Substitutions in a minibinder against a fatty acid-binding protein

Target, a fatty acid-binding protein from saccharomyceta fungi: MTLSDPAFPSSAAFDVLAKGMEDAALKQKYIKQANVLVQFDIKNKDGKTASWYLDAKNKGEVGKGKAPSKADITLIIGDADMHQLFEGKANPQKLFMSGKLKVKGNVMKAAALEPVLKAARTEAKL

Starting minibinder, 63 residues: MSPLQKKYLEIFDEQEKQVQENRKKLKEAGGDGELRKRLEQMIALQLIFGFIATLIYPVRKNQ

Predicted structure:
């Protein structure tokens, strides 16, 4: 099953994210440690909006559509900007400061990601 | 080290630097509730996109 939607070119990256979540051991690690459900609301060049979600809280999955339970954090962004972010060509802080990336919800839930990121960095150096 | 591992480590190091800078600013914000909210939002974004990077860039040797 593909998560990408041709009307939203940035959405191709969600298939890559989903593949990154397929490892059963990593999936359980993310659910236990990250415990956060993020929804992405993306607006394309035609003014249409679609949603995707990253579930590191319940099922350990990436999906198309609104999050299946209330998202802890919702990101709102245009498709072109999200495309640049997924390619590592844009900075989330700069987009936020310019008003192009908006954040809603319980942002403190993201703090649990920090130990996960530090462990991943240590593993990347091995 | 693969080019993808180098790219991941560069992203993570910059993200970590920005998180630490924003946490320092948050400690110094005092009672300015709007500044504190913006800093918390920026930290969250940095952590979320850092996590996304771990899913996009293969960082383990046998990937």
């Amino acid at each position: 099953m593909t998560l990408s939607d041709p009307a939203f070119p940035s959405s191709a990256a969600f298939d890559v994210l989903a593949k990154g979540m397929e490892d059963a051991a990593l999936k359980q690690k993310y659910i236990k440690q990250a415990n956060v459900l993020v929804q992405f609301d993306i607006k394309n060049k035609d003014g249409k909006t679609a949603s995707w979600y990253l579930d590191a809280k319940n099922k350990g999955e990436v999906g198309k559509g609104k999050a299946p339970s209330k998202a802890d954090i919702t990101l709102i962004i245009g498709d072109a900007d999200m495309h640049q972010l997924f390619e590592g060509k844009a900075n989330p802080q700069k987009l936020f400061m310019s008003g192009k990336l908006k954040v809603k919800g319980n942002v403190m839930k993201a703090a649990a990601l920090e130990p996960v990121l530090k462990a991943a960095r240590t593993e990347a150096k091995l | 080290m693969s080019p993808l591992q180098k790219k991941y480590l560069e992203i993570f190091d910059e993200q970590e630097k920005q998180v630490q800078e924003n946490r320092k600013k948050l400690k110094e914000a005092g009672g300015d509730g709007e500044l504190r909210k913006r800093l918390e939002q920026m930290i969250a974004l940095q952590l979320i996109f850092g996590f996304i990077a771990t899913l996009i860039y293969p960082v383990r040797k046998n990937q």

The site is a largely hydrophobic pocket in the target, lined by helix residues such as L17, Y30, F86, F96 and L117 and strand residues such as F40, L54 and V103. Polar Q93, E114 and R121 also face the binder. Binder helix 2 lies in the pocket, with helix 1 alongside. Every structure and outcome here is a computational prediction, not a measurement. Each step changes the best design so far, called the baseline.

Step 1 is Q41R, whose affinity is estimated to be close to the baseline's. In helix 2, Q41 rests against target F96 and V103 and hydrogen-bonds to the V103 backbone. Arginine gives up that bond, keeps the packing and also reaches target V107, apparently an even trade. The baseline stays.

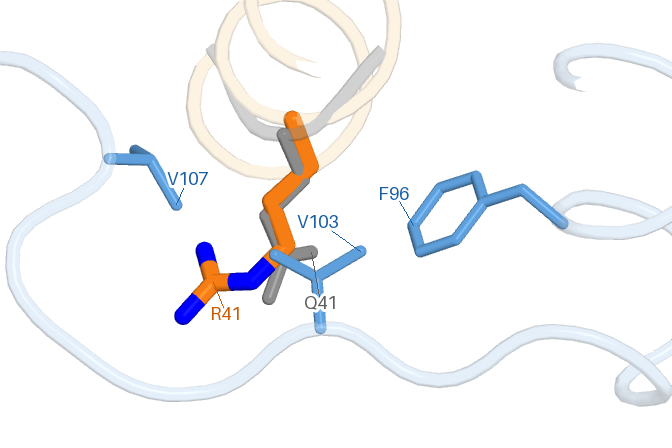
Q41R with target F96, V103 and V107, showing the old side chain in gray, the new one in orange and target residues in blue. The close-ups each come from a single predicted structure, whose polar contacts are dashed; some don't hold up in repeat predictions, and the text doesn't count them.

Scoring step 2, F12H+L55K+V59L, suggests unchanged binding. In helix 1, H12 keeps target R121 but leaves L117 and K118. Toward the end of helix 2, K55 still lies against target L17, G20 and M21, presumably through its hydrocarbon stem, but loses Y30 and L54. L59 adds target A120. Gains and losses may cancel, and none of these substitutions is kept.

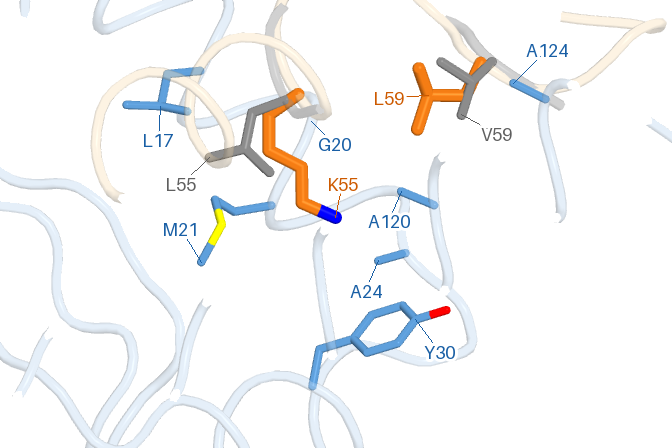
L55K and V59L with target L17, G20, M21, Y30, A120 and A124.

Step 3 scores N22S+E40D+A44F, and the predicted verdict is a loss. The shorter S22 drops a hydrogen bond to target Q93, and D40 no longer reaches target M108. Where A44 meets only target V107, phenylalanine adds I73, V103 and A110, but nearby binder residues Q41, L45 and I48 lose contacts. Crowding or the shortened side chains could be responsible.

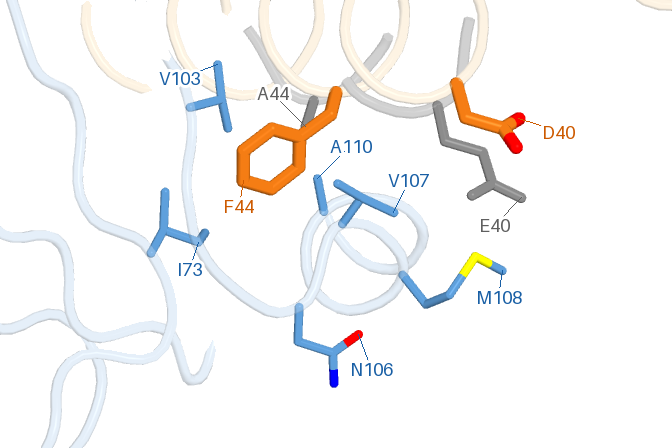
A44F and E40D with target I73, V103, V107, M108 and A110.

Step 4, N22T+M42L+A44L, has an estimated affinity below the baseline's. The bond from position 22 to target Q93 goes again, and L42 keeps target Q93 and F96 but misses M97. L44 spreads over target I73, V103, G105, N106 and A110, while binder L45 and I48 leave target L75. Like step 3, this enlarges A44 and replaces N22 together, so their effects cannot be separated.

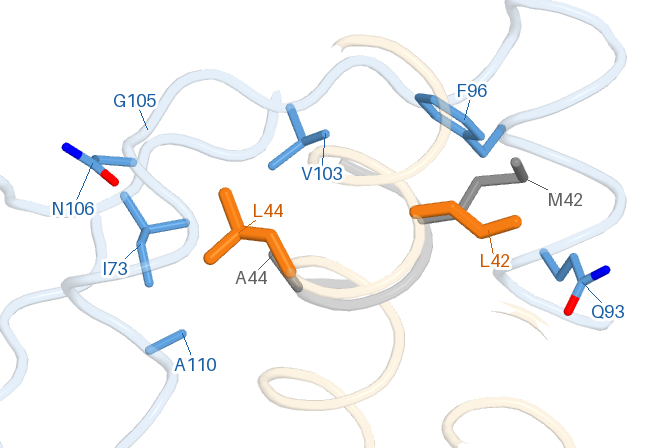
A44L and M42L with target I73, Q93, F96, V103 and A110.

Scoring step 5, G50M, suggests better binding. G50, in the middle of helix 2, only grazes target L117. Methionine packs against that leucine, and binder F51 now touches it too. The likely benefit is added hydrophobic cover, perhaps helped by replacing a glycine, which tends to destabilize helices. G50M enters the baseline.

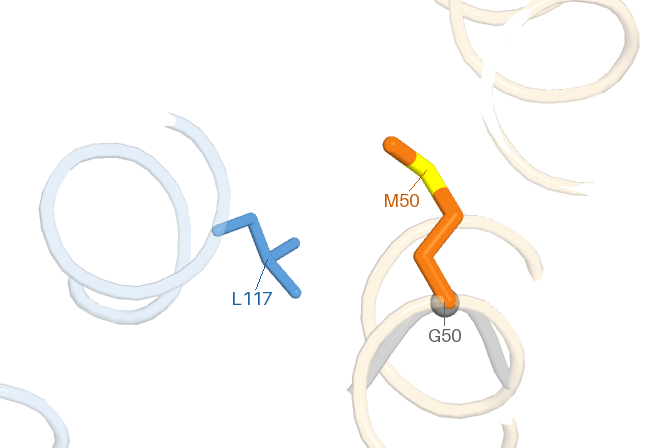
G50M with target L117.

Step 6 scores F51I, and the predicted verdict is a loss. The F51 ring spans target Y30, L54, A56, L113 and L117, whereas isoleucine retains only Y30 and L54. A side chain that branches next to the backbone seems unable to reach across this part of the pocket. F51 stays.

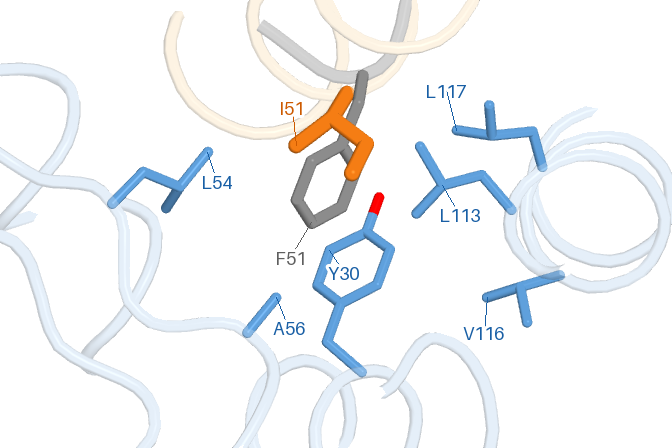
F51I with target Y30, L54, A56, L113 and L117.

Step 7, L45I+Q46N+A53Q, has an estimated affinity near the baseline's. I45 remains against target F96, L101 and V103, exchanging L75 for P92. The shorter N46 loses the glutamine's hydrogen bond to target Q93, and Q53, like the alanine before it, finds no lasting partner. The baseline is unchanged.

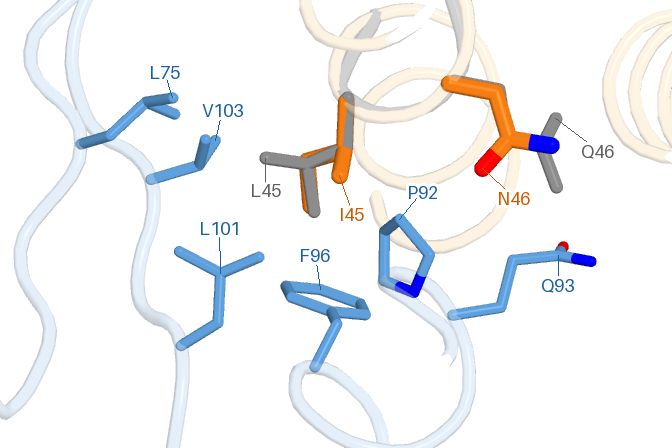
L45I and Q46N with target L75, P92, Q93, F96, L101 and V103.

Scoring step 8, L9N+M50A+L55F, suggests poorer binding. N9 only brushes target R121, against which the leucine packs. A50 still touches target L117, though with less hydrophobic surface to offer. F55 keeps target L17, G20 and M21 but trades Y30 and L54 for I31, so the ring may fit less well than leucine. Any of these could contribute.

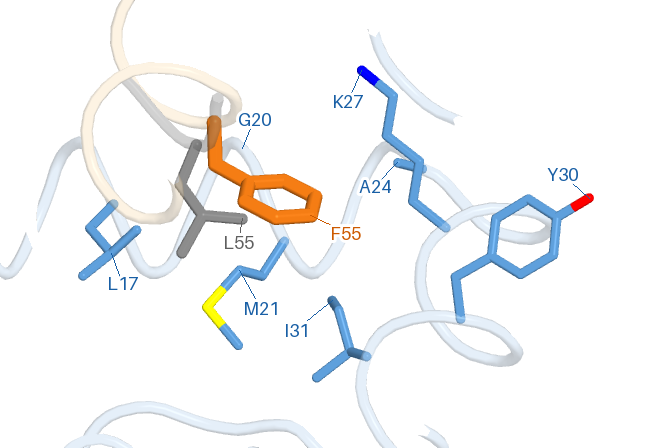
L55F with target L17, G20, M21, Y30 and I31.

Step 9 scores M42R, and the predicted verdict is a loss. M42 lies across target Q93, F96 and M97. Arginine keeps F96 and hydrogen-bonds to Q93, but it leaves M97, and binder Q46 loses its own bond to Q93. The result appears to be one hydrogen bond exchanged for another, with less packing and a charge beside a hydrophobic patch.

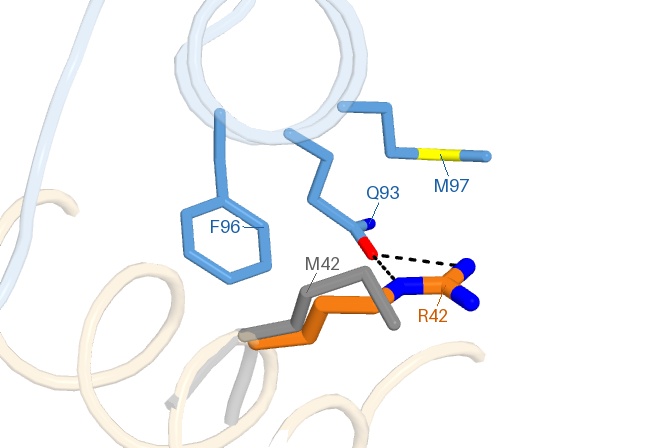
M42R with target Q93, F96 and M97.

Step 10, Q41L+L45Y+I56L, has an estimated affinity far below the baseline's. L41 gives up the bond to the target V103 backbone and adds V107, much as arginine does in step 1. Y45 leaves target L75 for P92 and Q93, and L56 adds target F86 to V16 and L17. The contacts do not explain so large a drop, although a bulky, hydroxyl-bearing ring in the hydrophobic space at position 45 is a plausible cause.

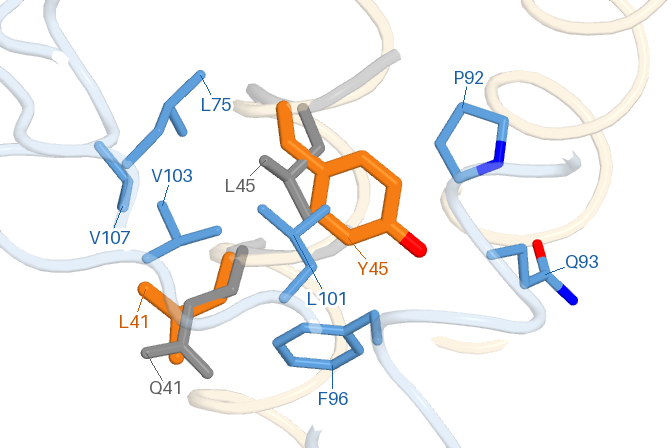
L45Y and Q41L with target L75, P92, Q93, F96, V103 and V107.

Scoring step 11, I52W, suggests poorer binding. I52 sits among target L17, F40 and F86, and tryptophan keeps these while adding M82. In helix 1, however, binder Q5, Y8 and L9 lose their hold on target A124 and R121. The large ring may overfill the space and shift the binder.

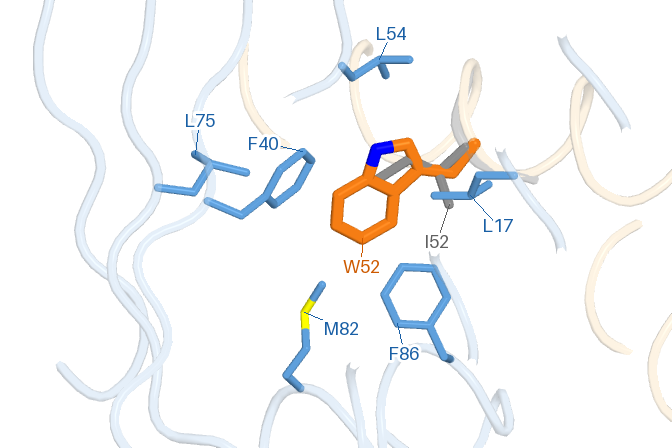
I52W with target L17, F40, M82 and F86.

Step 12 scores Q15I+R23V+I52L, and the predicted verdict is a loss. I15 touches target P92 just as glutamine does. V23 removes a salt bridge to target E114, and L52 keeps target L17 and F40 but loses F86. A new salt bridge from binder E16 to target R121 seems not to compensate. Either the missing charge or the altered shape at position 52 could matter.

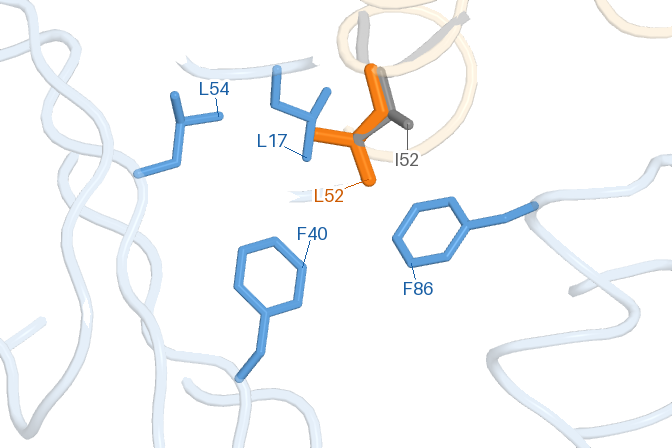
I52L with target L17, F40 and F86.

Step 13, L55S, has an estimated affinity lower than the baseline's. Leucine fills the space among target L17, G20, M21, Y30 and L54. Serine makes only glancing contact with L17, G20 and M21 and does not reach the rest. Together with the lysine of step 2, this suggests that the position needs hydrocarbon bulk, which serine lacks.

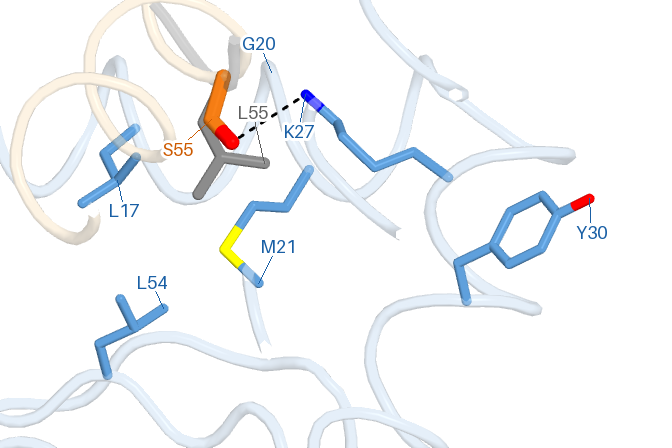
L55S with target L17, G20, M21, Y30 and L54.

Scoring step 14, Y8D, suggests unchanged binding. Y8, early in helix 1, leans on target A124, and aspartate makes no stable contact. Binder V59 meanwhile moves from target A124 to V16 and K19. The tyrosine's contact looks dispensable, but with no predicted gain the baseline keeps it.

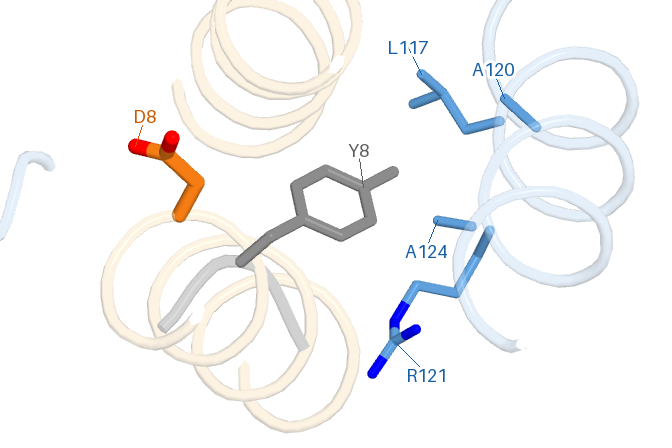
Y8D with target L117, A120, R121 and A124.

Step 15 scores F12M+L45I+A53Q, and the predicted verdict is a large gain. M12 covers target L117 and R121, as phenylalanine does, and I45 again exchanges target L75 for P92. This time Q53 hydrogen-bonds to the backbone of target L85 and F86. Step 7 shares L45I+A53Q and the same baseline, so the difference lies in adding F12M, retaining Q46, or both. Flexible methionine may let the helices settle where Q53 can reach its partners. All three substitutions join the baseline.

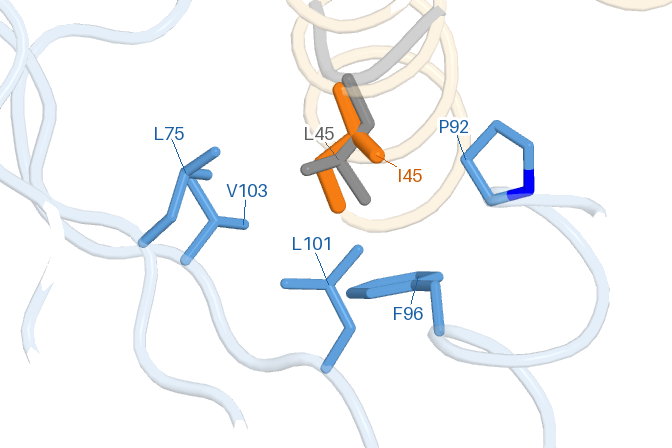
L45I with target L75, P92, F96, L101 and V103.

Step 16, Q15M, has an estimated affinity close to that of this baseline. Both side chains rest on target P92 from helix 1. The contact apparently needs only a carbon chain, whether or not its tip is polar. Q15 stays.

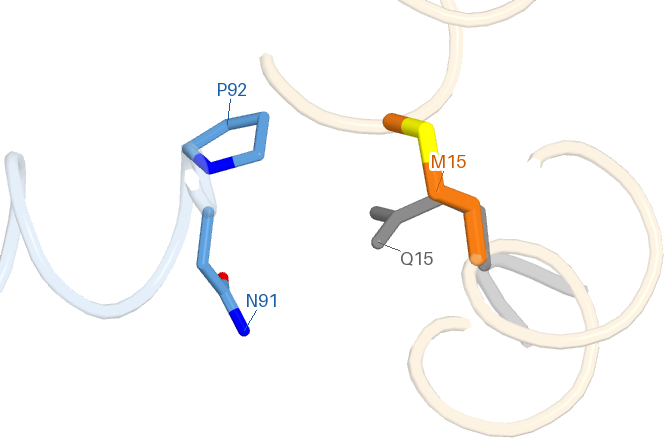
Q15M with target N91 and P92.

Scoring step 17, F51L, suggests unchanged binding. Leucine holds target Y30, L54 and L113 while releasing A56 and L117, and binder I48 gains target F40. Unlike the isoleucine of step 6, it still reaches L113, which may explain why it is tolerated, although the baselines differ. F51 is retained.

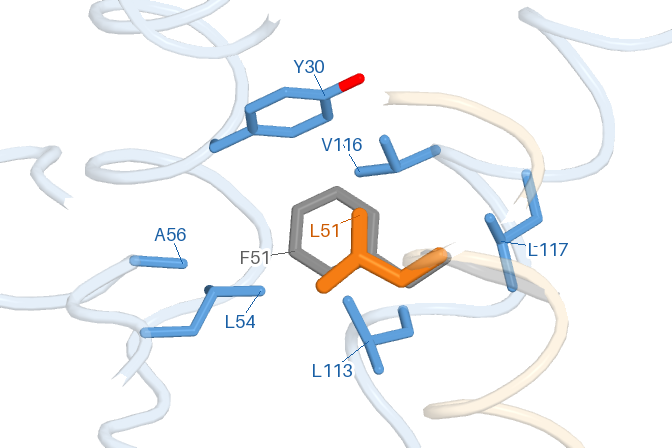
F51L with target Y30, L54, A56, L113 and L117.

Step 18 scores E14M+E40K+L55V, and the predicted verdict is neutral. Position 14 skims target N91 with either residue, and K40 lies against target M108 as glutamate does, suggesting that length matters more than charge there. V55 loses target L54 but keeps L17, M21 and Y30 and adds G20, apparently enough hydrophobic contact. The baseline stands.

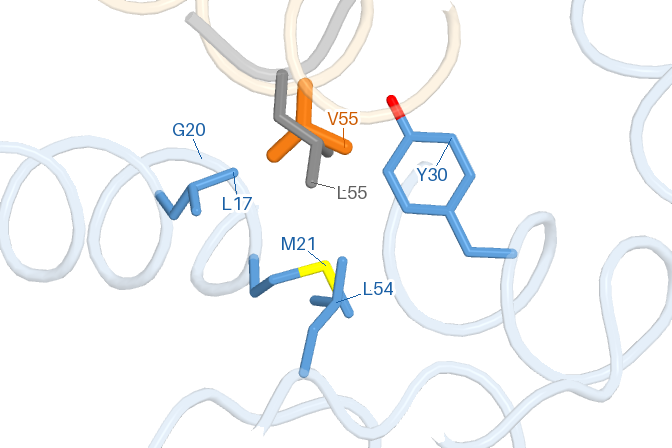
L55V with target L17, G20, M21, Y30 and L54.

Step 19, D13E+I56F+V59F, has an estimated affinity far below the baseline's. E13 loses the aspartate's salt bridge to target R121. F56 adds target A13 to V16, L17 and F86, while F59 leaves target V16 and K19 and hardly meets A124. Binder Q53 also loses its bonds to the target backbone. The rings may push helix 2 out of position, but their effect cannot be separated from the lost salt bridge.

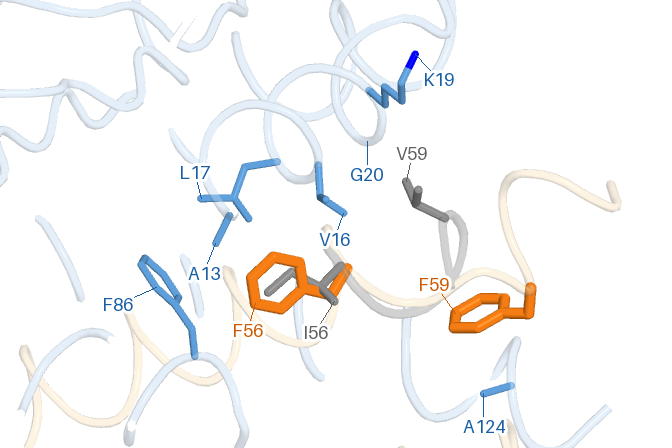
I56F and V59F with target A13, V16, L17, K19, F86 and A124.

The best design overall comes from step 15 and carries F12M+L45I+G50M+A53Q. It is predicted to bind far better than the starting design, with a confidently modelled interface.

Final sequence: MSPLQKKYLEIMDEQEKQVQENRKKLKEAGGDGELRKRLEQMIAIQLIFMFIQTLIYPVRKNQ

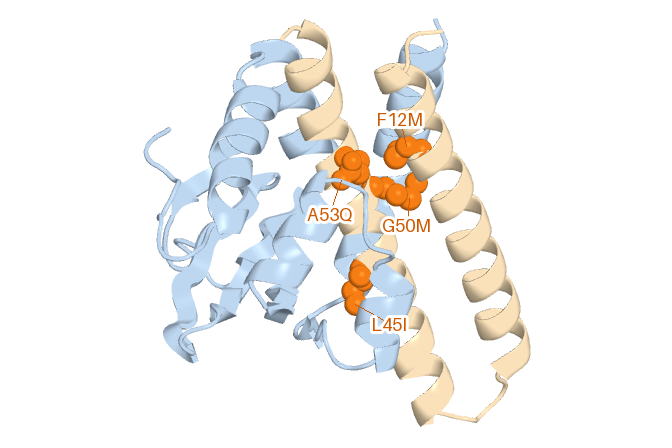
The final complex, with the target in pale blue, the binder in pale orange and side chains that differ from the start as orange spheres.

For this target, the predictions favor a helix 2 whose hydrophobic side chains are sized to the pocket. Position 51 suits phenylalanine or leucine, reaching from target Y30 and L54 to L113. Position 52 suits isoleucine against target L17, F40 and F86, and position 55 suits leucine or probably valine beside target L17 and M21. Methionine is favored at 42, over target F96 and M97, and at 50, against target L117. I45, I48 and F49 complete the modelled core, though the last two are never varied.

Around that core, the favored design combines M12 with I45 and Q53, whose amide bonds to the target backbone at L85 and F86. It retains hydrogen bonds from binder N22 and Q46 to target Q93, and salt bridges from binder D13 to target R121 and binder R23 to target E114, although none of these is changed on its own. Binder positions 8, 15 and 41 look more permissive.

The predictions argue against arginine at 42, isoleucine at 51, tryptophan at 52 and serine at 55. Larger residues at 44, tyrosine at 45, replacements for I56 and phenylalanine at 55 or 59 also merit caution, though they appear only in combinations. Touching more of the target is not enough by itself: the models favor side chains that fill the available space and leave the rest of the interface in place.